The starting design is a nanobody that lies against ribonuclease VapC from Phycisphaerae, mainly through its CDR2 loop. None of these binders has been made or tested, so structures and binding outcomes alike are predictions.

Target: MGKGETLFLDTVALLALVNRDDELHERCERIWREHVADGSRFITSEWVLGEFLGGASRRPLREAACRIVDRLARSERTAIVPASHERWIAAYELFRSRSDKEWSFVDCGSILVCQELGVGQVFTRDRHFVQAGLRVLIE

Starting nanobody: EVKLVESGGGLVQPGGSLRLSCAASGSTSRLYVMGWYRQTPGKQRDLVADIFAYDIRFYGDSVKGRFTISRDNTKNTVYLQMNSLKPEDTAVYYCYGKVSKSPDYWGQGTQVTVSS

Co-folded model of the target and the binder:
């Protein structure tokens, strides 16, 4: 077993992975394969998966998105943080208090999960995570 | 600062069981992850198991189904229940802990030897 990292999966990466025509698809596939080969573990949240499924709800992506979610749920290298009312309250307070930022509500939730779990890297291109002190894997 | 102390190692026959403990003391309120790595001479440390908040647990491939990690949050202690031990499980087992923005903390290690 090699040395792996723990990474947070964001919606941007999931949308790129599900859609072969996404401009980031091949790049995200390469990043994914490299981290799997290195023994990395992935964490995401029910909110991110909800956002992902929302963005992939039309044909032809709908079935592929379900396959990705099912694979993540079965994978021994992936964990899905359940939704909780406590995190909803904390995310809303973060959203409300950082009127100087354009972080989405889901971004706020993801930032809190990363803080709670000590995860410093996010599989995304979204610079909002950089503003929150996290490293992003795309670009 | 965080200090990690392992206990429970020893000699056991193949097929046997051991339970390792790792107690954390010091500034433990920000200890996000605790777990176990193991090392044989001349090799890198390999993940055995770790545990995050929300009972999120990860296991190394070679120990899945035989080892179980658990945590007692009231004592800041993690446990590794090791069942069906094999000679290839022989190693020094290190407790580790992660706190934000710090290098990982490591215990001194406890020897586990599986042999007839």
């Amino acid at each position: 077993m090699g040395k792996g990292e723990t990474l947070f999966l964001d919606t941007v990466a999931l949308l790129a992975l599900v859609n072969r025509d996404d401009e980031l698809h091949e790049r995200c596939e390469r990043i994914w394969r490299e981290h799997v080969a290195d023994g990395s573990r992935f964490i995401t949240s029910e909110w991110v998966l909800g956002e992902f499924l929302g963005g992939a709800s039309r044909r032809p992506l709908r079935e592929a998105a379900c396959r990705i979610v099912d694979r993540l749920a079965r994978s021994e290298r992936t964990a899905i943080v359940p939704a909780s009312h406590e995190r909803w309250i904390a995310a809303y307070e973060l959203f409300r208090s950082r009127s100087d930022k354009e972080w989405s509500f889901v971004d706020c939730g993801s930032i809190l999960v990363c803080q709670e779990l000590g995860v410093g890297q996010v599989f995304t291109r979204d610079r909002h995570f950089v503003q929150a002190g996290l490293r992003v894997l795309i670009e | 600062e965080v200090k990690l102390v392992e206990s429970g190692g020893g000699l056991v026959q193949p097929g046997g069981s051991l339970r390792l403990s790792c107690a954390a003391s010091g500034s433990t309120s920000r200890l996000y992850v605790m777990g176990w790595y193991r090392q044989t001479p001349g090799k890198q440390r390999d993940l055995v198991a770790d545990i995050f908040a929300y009972d999120i647990r990860f296991y190394g491939d070679s120990v899945k189904g035989r080892f179980t990690i658990s945590r007692d949050n009231t004592k800041n202690t993690v446990y590794l229940q090791m069942n069906s031990l094999k000679p290839e499980d022989t190693a020094v087992y290190y407790c580790y802990g992660k706190v934000s923005k710090s290098p990982d903390y490591w215990g001194q290690g406890t020897q586990v030897t599986v042999s007839s």

Numbering runs sequentially along each chain, without an antibody scheme. In CDR2, binder F52, Y54, I56 and F58 cover a surface running from the target's helical L117 across strand residues T6, A79 and R41. Binder Y32, in CDR1, rests where that helix ends, while framework D61 and K64 form salt bridges with target R77 and E76. Each step mutates the parent sequence, meaning the best binder so far.

How does T28→D + Y32→N compare with the parent sequence? In CDR1, T28 has no steady contact, while Y32 leans on target E116, L117 and G118. The variant probably outperforms it and becomes the parent sequence. N32 stays against L117 and G118 and hydrogen-bonds to the E116 backbone. A small amide plausibly suits the exposed backbone at a helix end, though D28, still without steady contact, may also contribute.

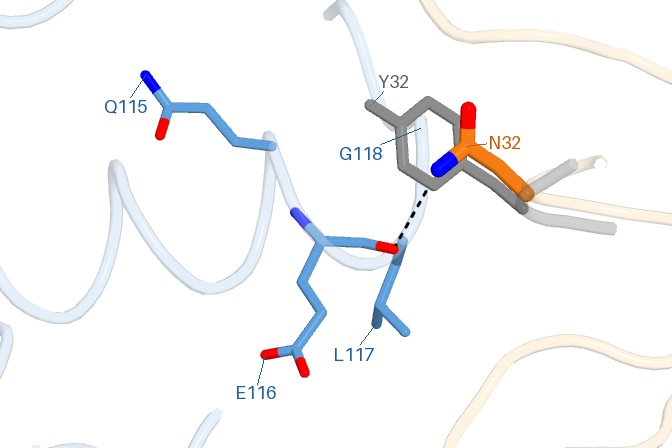
Y32→N beside target Q115 to G118, with the old side chain gray, the new one orange and target residues blue. Throughout, dashed lines are the polar contacts of just the one model drawn; a bond that most other predictions lack is treated as absent in the text.

Would you regret A53→I + K101→Y, binding-wise? A53 in CDR2 grazes target L117, and K101 in CDR3 has no steady partner. Probably: predicted binding worsens, and the pair is dropped. The variant cannot be placed reliably, so no contacts explain the result.

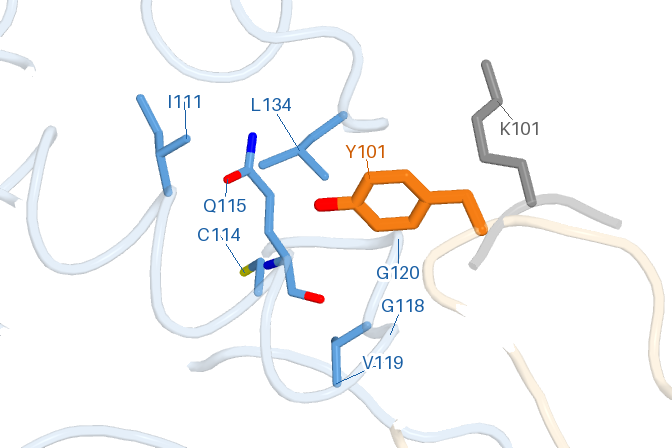
K101→Y near target Q115, G118, G120 and L134.

Is D50→E + K101→Y a help, a hindrance or neither? D50 in CDR2 forms a salt bridge with target R41, and K101 lacks a steady contact. A predicted help, and both mutations are kept. The longer E50 retains the bridge and hydrogen-bonds to target T6, while Y101 lies against G120 and L134. Binder L47 also gains R41, and F58 gains A79. Extra reach and a broad ring could both be helping.

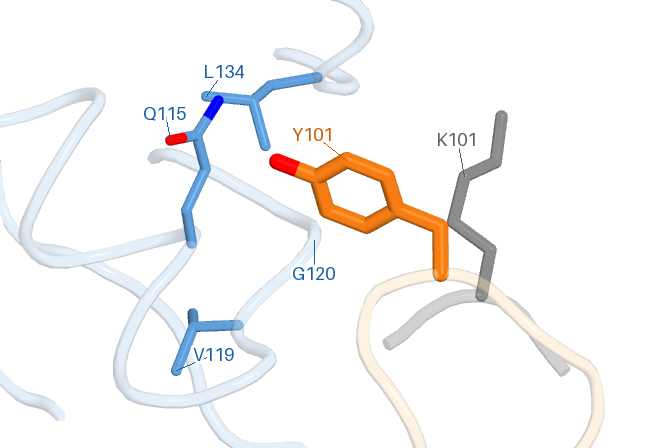
K101→Y among target Q115, V119, G120 and L134.

What does E50→G + S100→P do to affinity? E50 links target T6 and R41, and S100 in CDR3 brushes G118. Predicted affinity falls sharply, with no trustworthy placement, so the parent sequence stays. Glycine cannot make the salt bridge, and proline may distort CDR3.

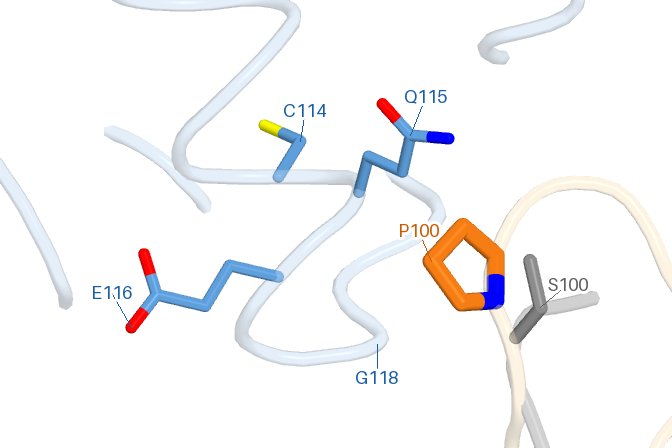
S100→P near target C114, Q115, E116 and G118.

Which way does binding move with F52→Y + F58→L? F52 sits against target T6 and L117, and F58 spans R41, I43 and R77 to A79. Steeply downward, by prediction, and neither is kept. Y52 hydrogen-bonds to T6, but E50 stops doing so, L58 misses I43, and N32 loses its backbone bonds. New bonds from binder Y59 to target E76 and Y96 to K3 apparently cannot compensate.

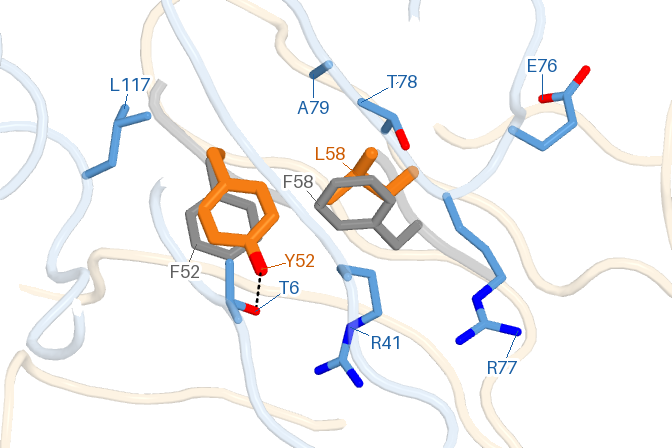
F52→Y + F58→L with target T6, R41, E76 to A79 and L117.

How does N32→I + F52→Q measure up? N32 bonds to the backbone of target Q115 and E116, and F52 covers T6 and L117. It probably underperforms the parent sequence by far and is discarded. No dependable pose emerges. Isoleucine's side chain cannot hydrogen-bond, and glutamine likely suits a greasy patch poorly.

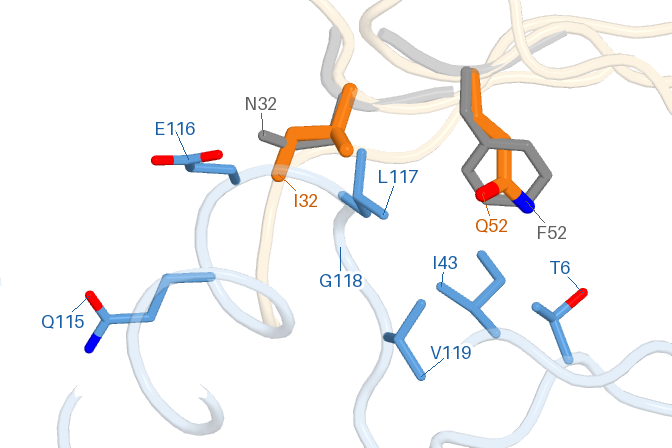
N32→I + F52→Q laid onto the earlier pose, near target T6, I43 and Q115 to V119.

Would ordering E50→W + F58→E be cause for regret? Both old residues meet target R41, E50 through charge and F58 as part of its broad footprint. Probably: computed binding is far worse, and the parent sequence stands. The pose is uncertain, but moving the acid and the ring between these sites seems to preserve neither role.

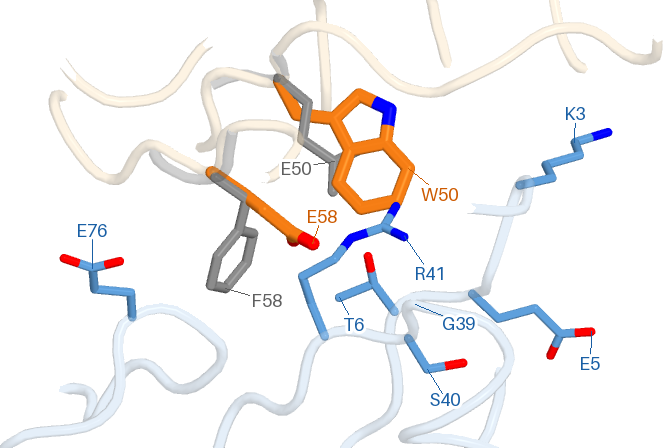
E50→W + F58→E laid onto the earlier pose, near target K3, T6, R41 and E76.

What is the verdict on N32→K + F52→N? N32 holds the backbone at the target's helix end, and F52 lies against T6 and L117. A large predicted hindrance, so both are rejected. The binder finds no convincing position. Lysine may be too long for those backbone bonds, and asparagine offers L117 little nonpolar surface.

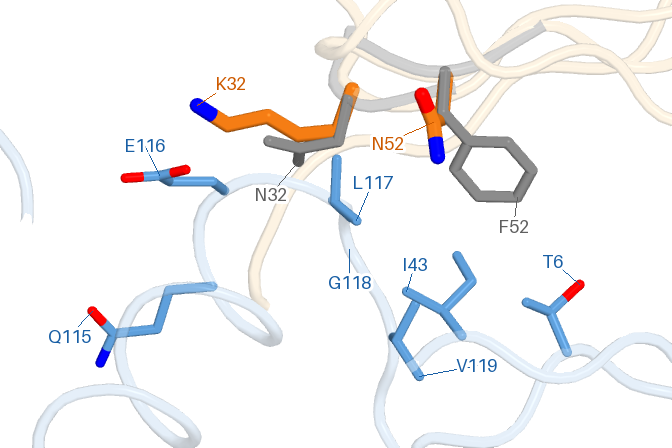
N32→K + F52→N laid onto the earlier pose, near target T6, I43 and Q115 to V119.

What happens to affinity with Y54→I + S100→G? Y54 hydrogen-bonds to target R87 and E116 and touches L117, while S100 skims G118. Modelled affinity rises, giving a new parent sequence. I54 trades the hydrogen bonds for nonpolar contact with V81 and L117. G100 still only skims G118, but Y101 now reaches it. Better nonpolar fit or a freer CDR3 could be responsible.

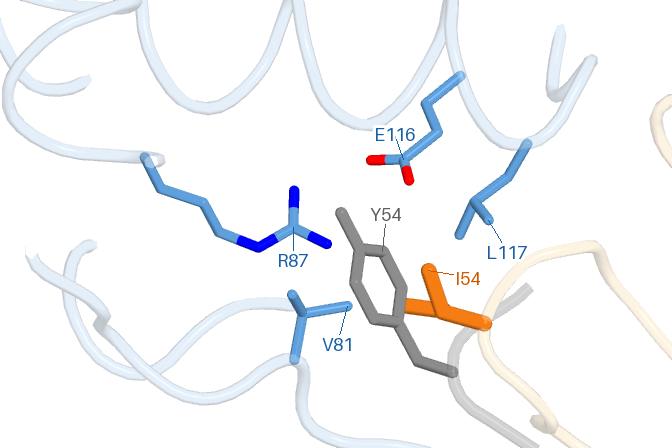
Y54→I among target V81, R87, E116 and L117.

Where does I54→S + F58→L take binding? I54 nestles against target V81 and L117, and F58 spreads over R41, I43 and R77 to A79. Far downward in the prediction, so the pair is dropped. S54 makes only glancing contact, L58 again misses I43, and binder F52 loses T6. Smaller side chains probably leave this surface underfilled.

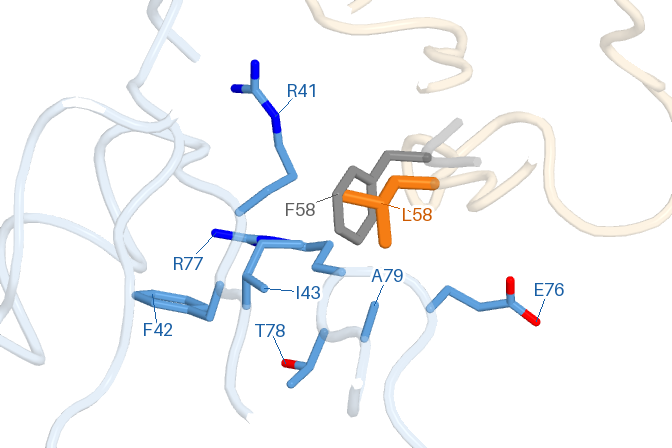
F58→L beside target R41 to I43 and E76 to A79.

How does A53→I + P103→L fare against the parent sequence? A53 grazes target E116 and L117, and P103 in CDR3 has no steady contact. It probably does better, and both carry forward. I53 presses against E116, and binder K98 bonds to the G118 backbone, although I54 loses V81 and binder Y37 loses its bonds to K3 and R41. L103 finds no steady partner, so any effect is likely indirect. A53→I and K101→Y scored poorly together earlier yet now coexist, suggesting that the surrounding sequence matters.

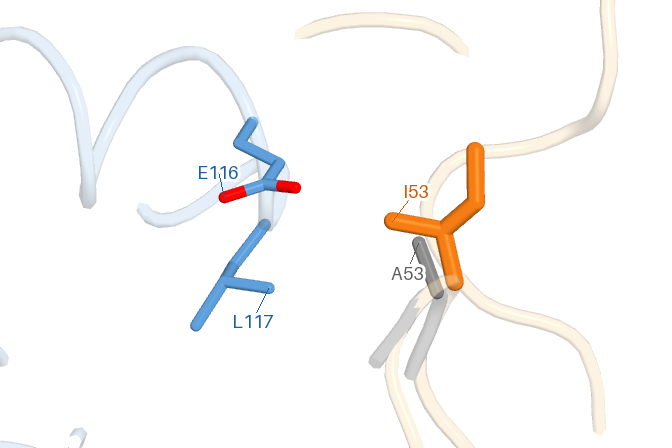
A53→I beside target E116 and L117.

Would you be sorry to have ordered F52→L + F58→V? The two rings share target I43, with F52 also on T6 and L117 and F58 on R41 and R77 to A79. Probably: expected binding is much worse, and neither is adopted. No reliable pose results, perhaps because the smaller replacements cannot cover the same area.

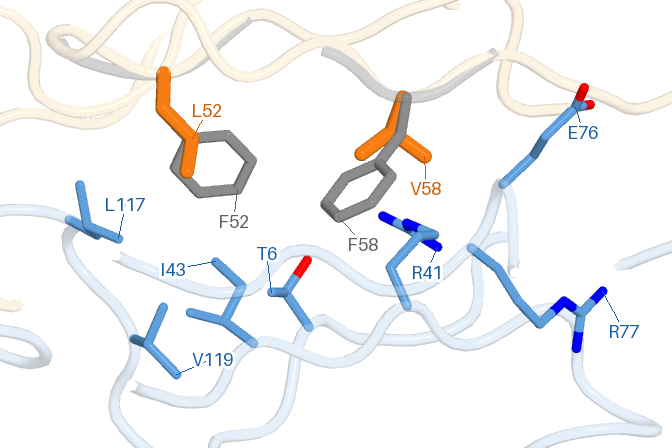
F52→L + F58→V laid onto the earlier pose, near target T6, R41, I43, R77 and L117.

Does N32→D + F58→G help, hinder or do neither? N32 bonds to the target's Q115 and E116 backbone, and F58 covers the strands around I43. It is predicted to hinder greatly and is set aside. The placement is doubtful. Aspartate cannot donate hydrogen bonds as the amide can, and glycine removes the ring entirely, so either could be responsible.

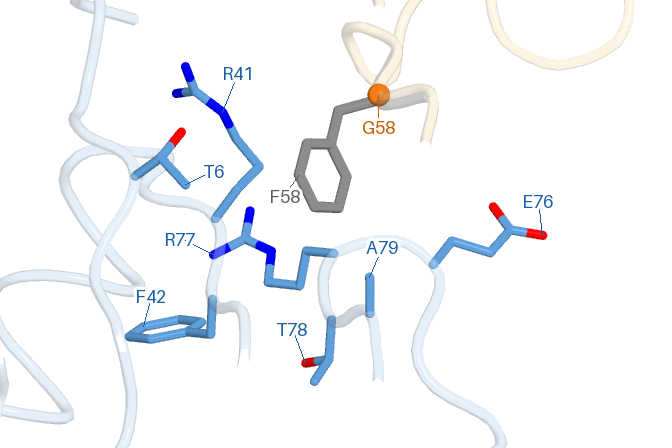
F58→G laid onto the earlier pose, near target T6, R41 and E76 to A79.

What does F52→L + I53→V do to affinity? F52 touches target T6, I43 and L117, and I53 touches E116. It lowers predicted affinity, leaving the parent sequence unchanged. L52 keeps only L117, V53 merely brushes the helix, and N32 loses L117. Binder I56 picks up I43, but the trimmed side chains probably fit too loosely.

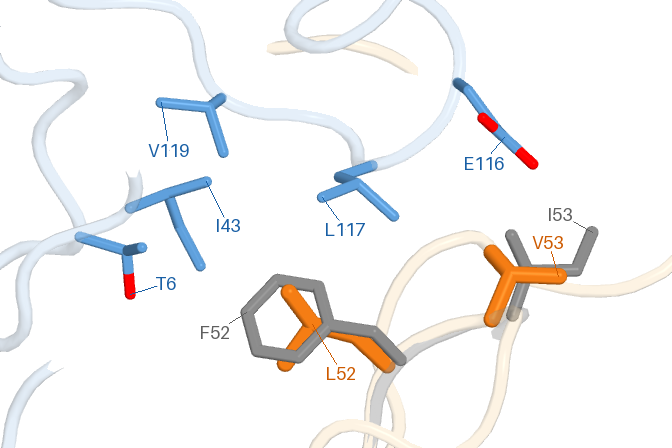
F52→L + I53→V with target T6, I43, E116 and L117.

Which direction does binding go with V33→D + Y101→T? V33 in CDR1 grazes target L117, and Y101 covers Q115, G118 to G120 and L134. Downward, as modelled, and the pair is not kept. T101 holds those contacts except Q115, while D33 still grazes L117. The lost ring or a charge beside leucine could explain the drop.

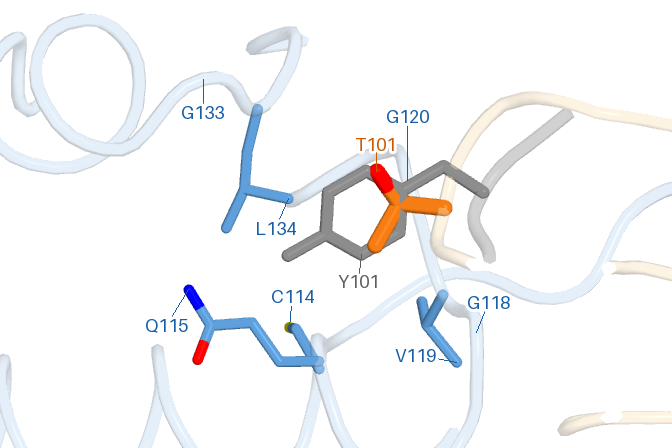
Y101→T near target Q115, G118 to G120 and L134.

How does F52→Q + Y101→L compare with the parent sequence? F52 fills the space by target T6, I43 and L117, and Y101 lies along the G118 loop. It probably falls far short and is discarded. The binder adopts a different pose, with Q52 at target A79 and the I80 backbone, and L101 at A73. The two rings may together help fix the original orientation.

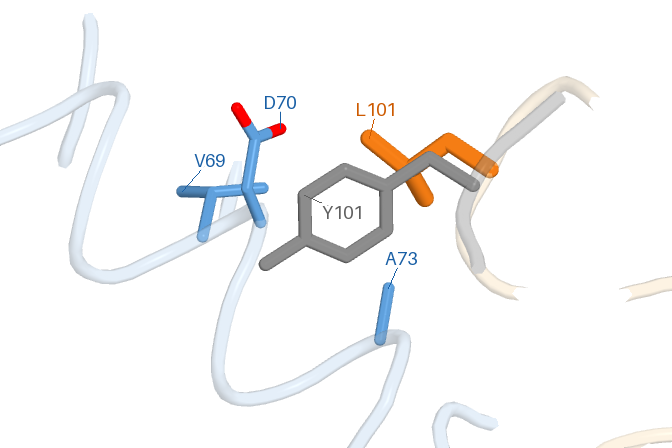
Y101→L with the old binder laid onto the new pose, near target V69, D70 and A73.

Is G100→Y + Y101→H an order you would regret? G100 only brushes target G118, while Y101 stretches from Q115 to L134. Probably: predicted binding is far worse, so the parent sequence remains. Y100 takes up contact with C114, Q115, G118 and L134, and H101 just grazes G133. The new ring seems to displace its neighbor without reproducing its fit over V119 and G120.

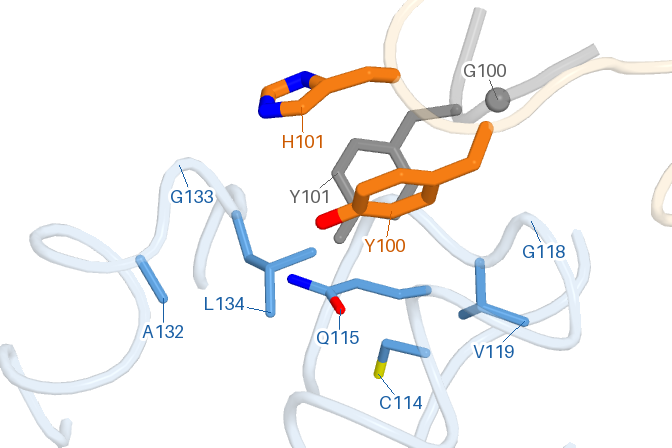
G100→Y + Y101→H near target C114, Q115, G118, G133 and L134.

The best design carries T28→D + Y32→N + D50→E + A53→I + Y54→I + S100→G + K101→Y + P103→L. It is predicted to bind far better than the start, with a confidently modelled interface.

Final nanobody: EVKLVESGGGLVQPGGSLRLSCAASGSDSRLNVMGWYRQTPGKQRDLVAEIFIIDIRFYGDSVKGRFTISRDNTKNTVYLQMNSLKPEDTAVYYCYGKVGYSLDYWGQGTQVTVSS

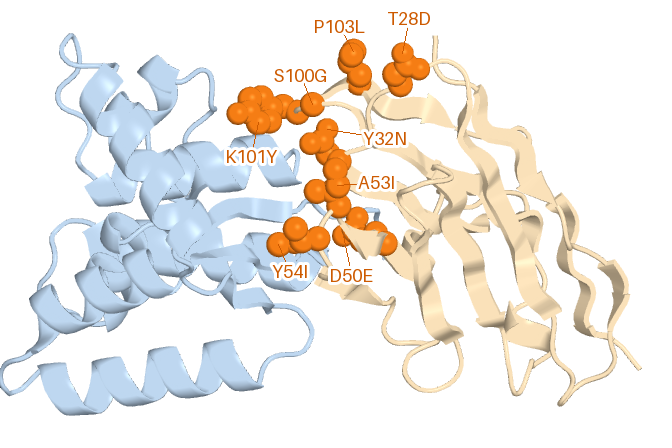
The whole final complex, with the target pale blue, the binder pale orange and side chains that differ from the start as orange spheres.

Because the mutations come in pairs, each position's role is an inference. The predictions favor phenylalanine at binder positions 52 and 58, covering the target surface around T6, I43, A79 and L117, with isoleucines at 53 and 54 against the helix. They favor a small amide at 32 for the Q115 and E116 backbone, and a long acid at 50 that reaches both R41 and T6. In CDR3, they favor tyrosine at 101 across G118 to G120 and L134, with a small neighbor at 100. They argue against shrinking those rings or making F52 or F58 more polar, giving up N32 or the acid at 50, and putting proline or a bulky ring at 100.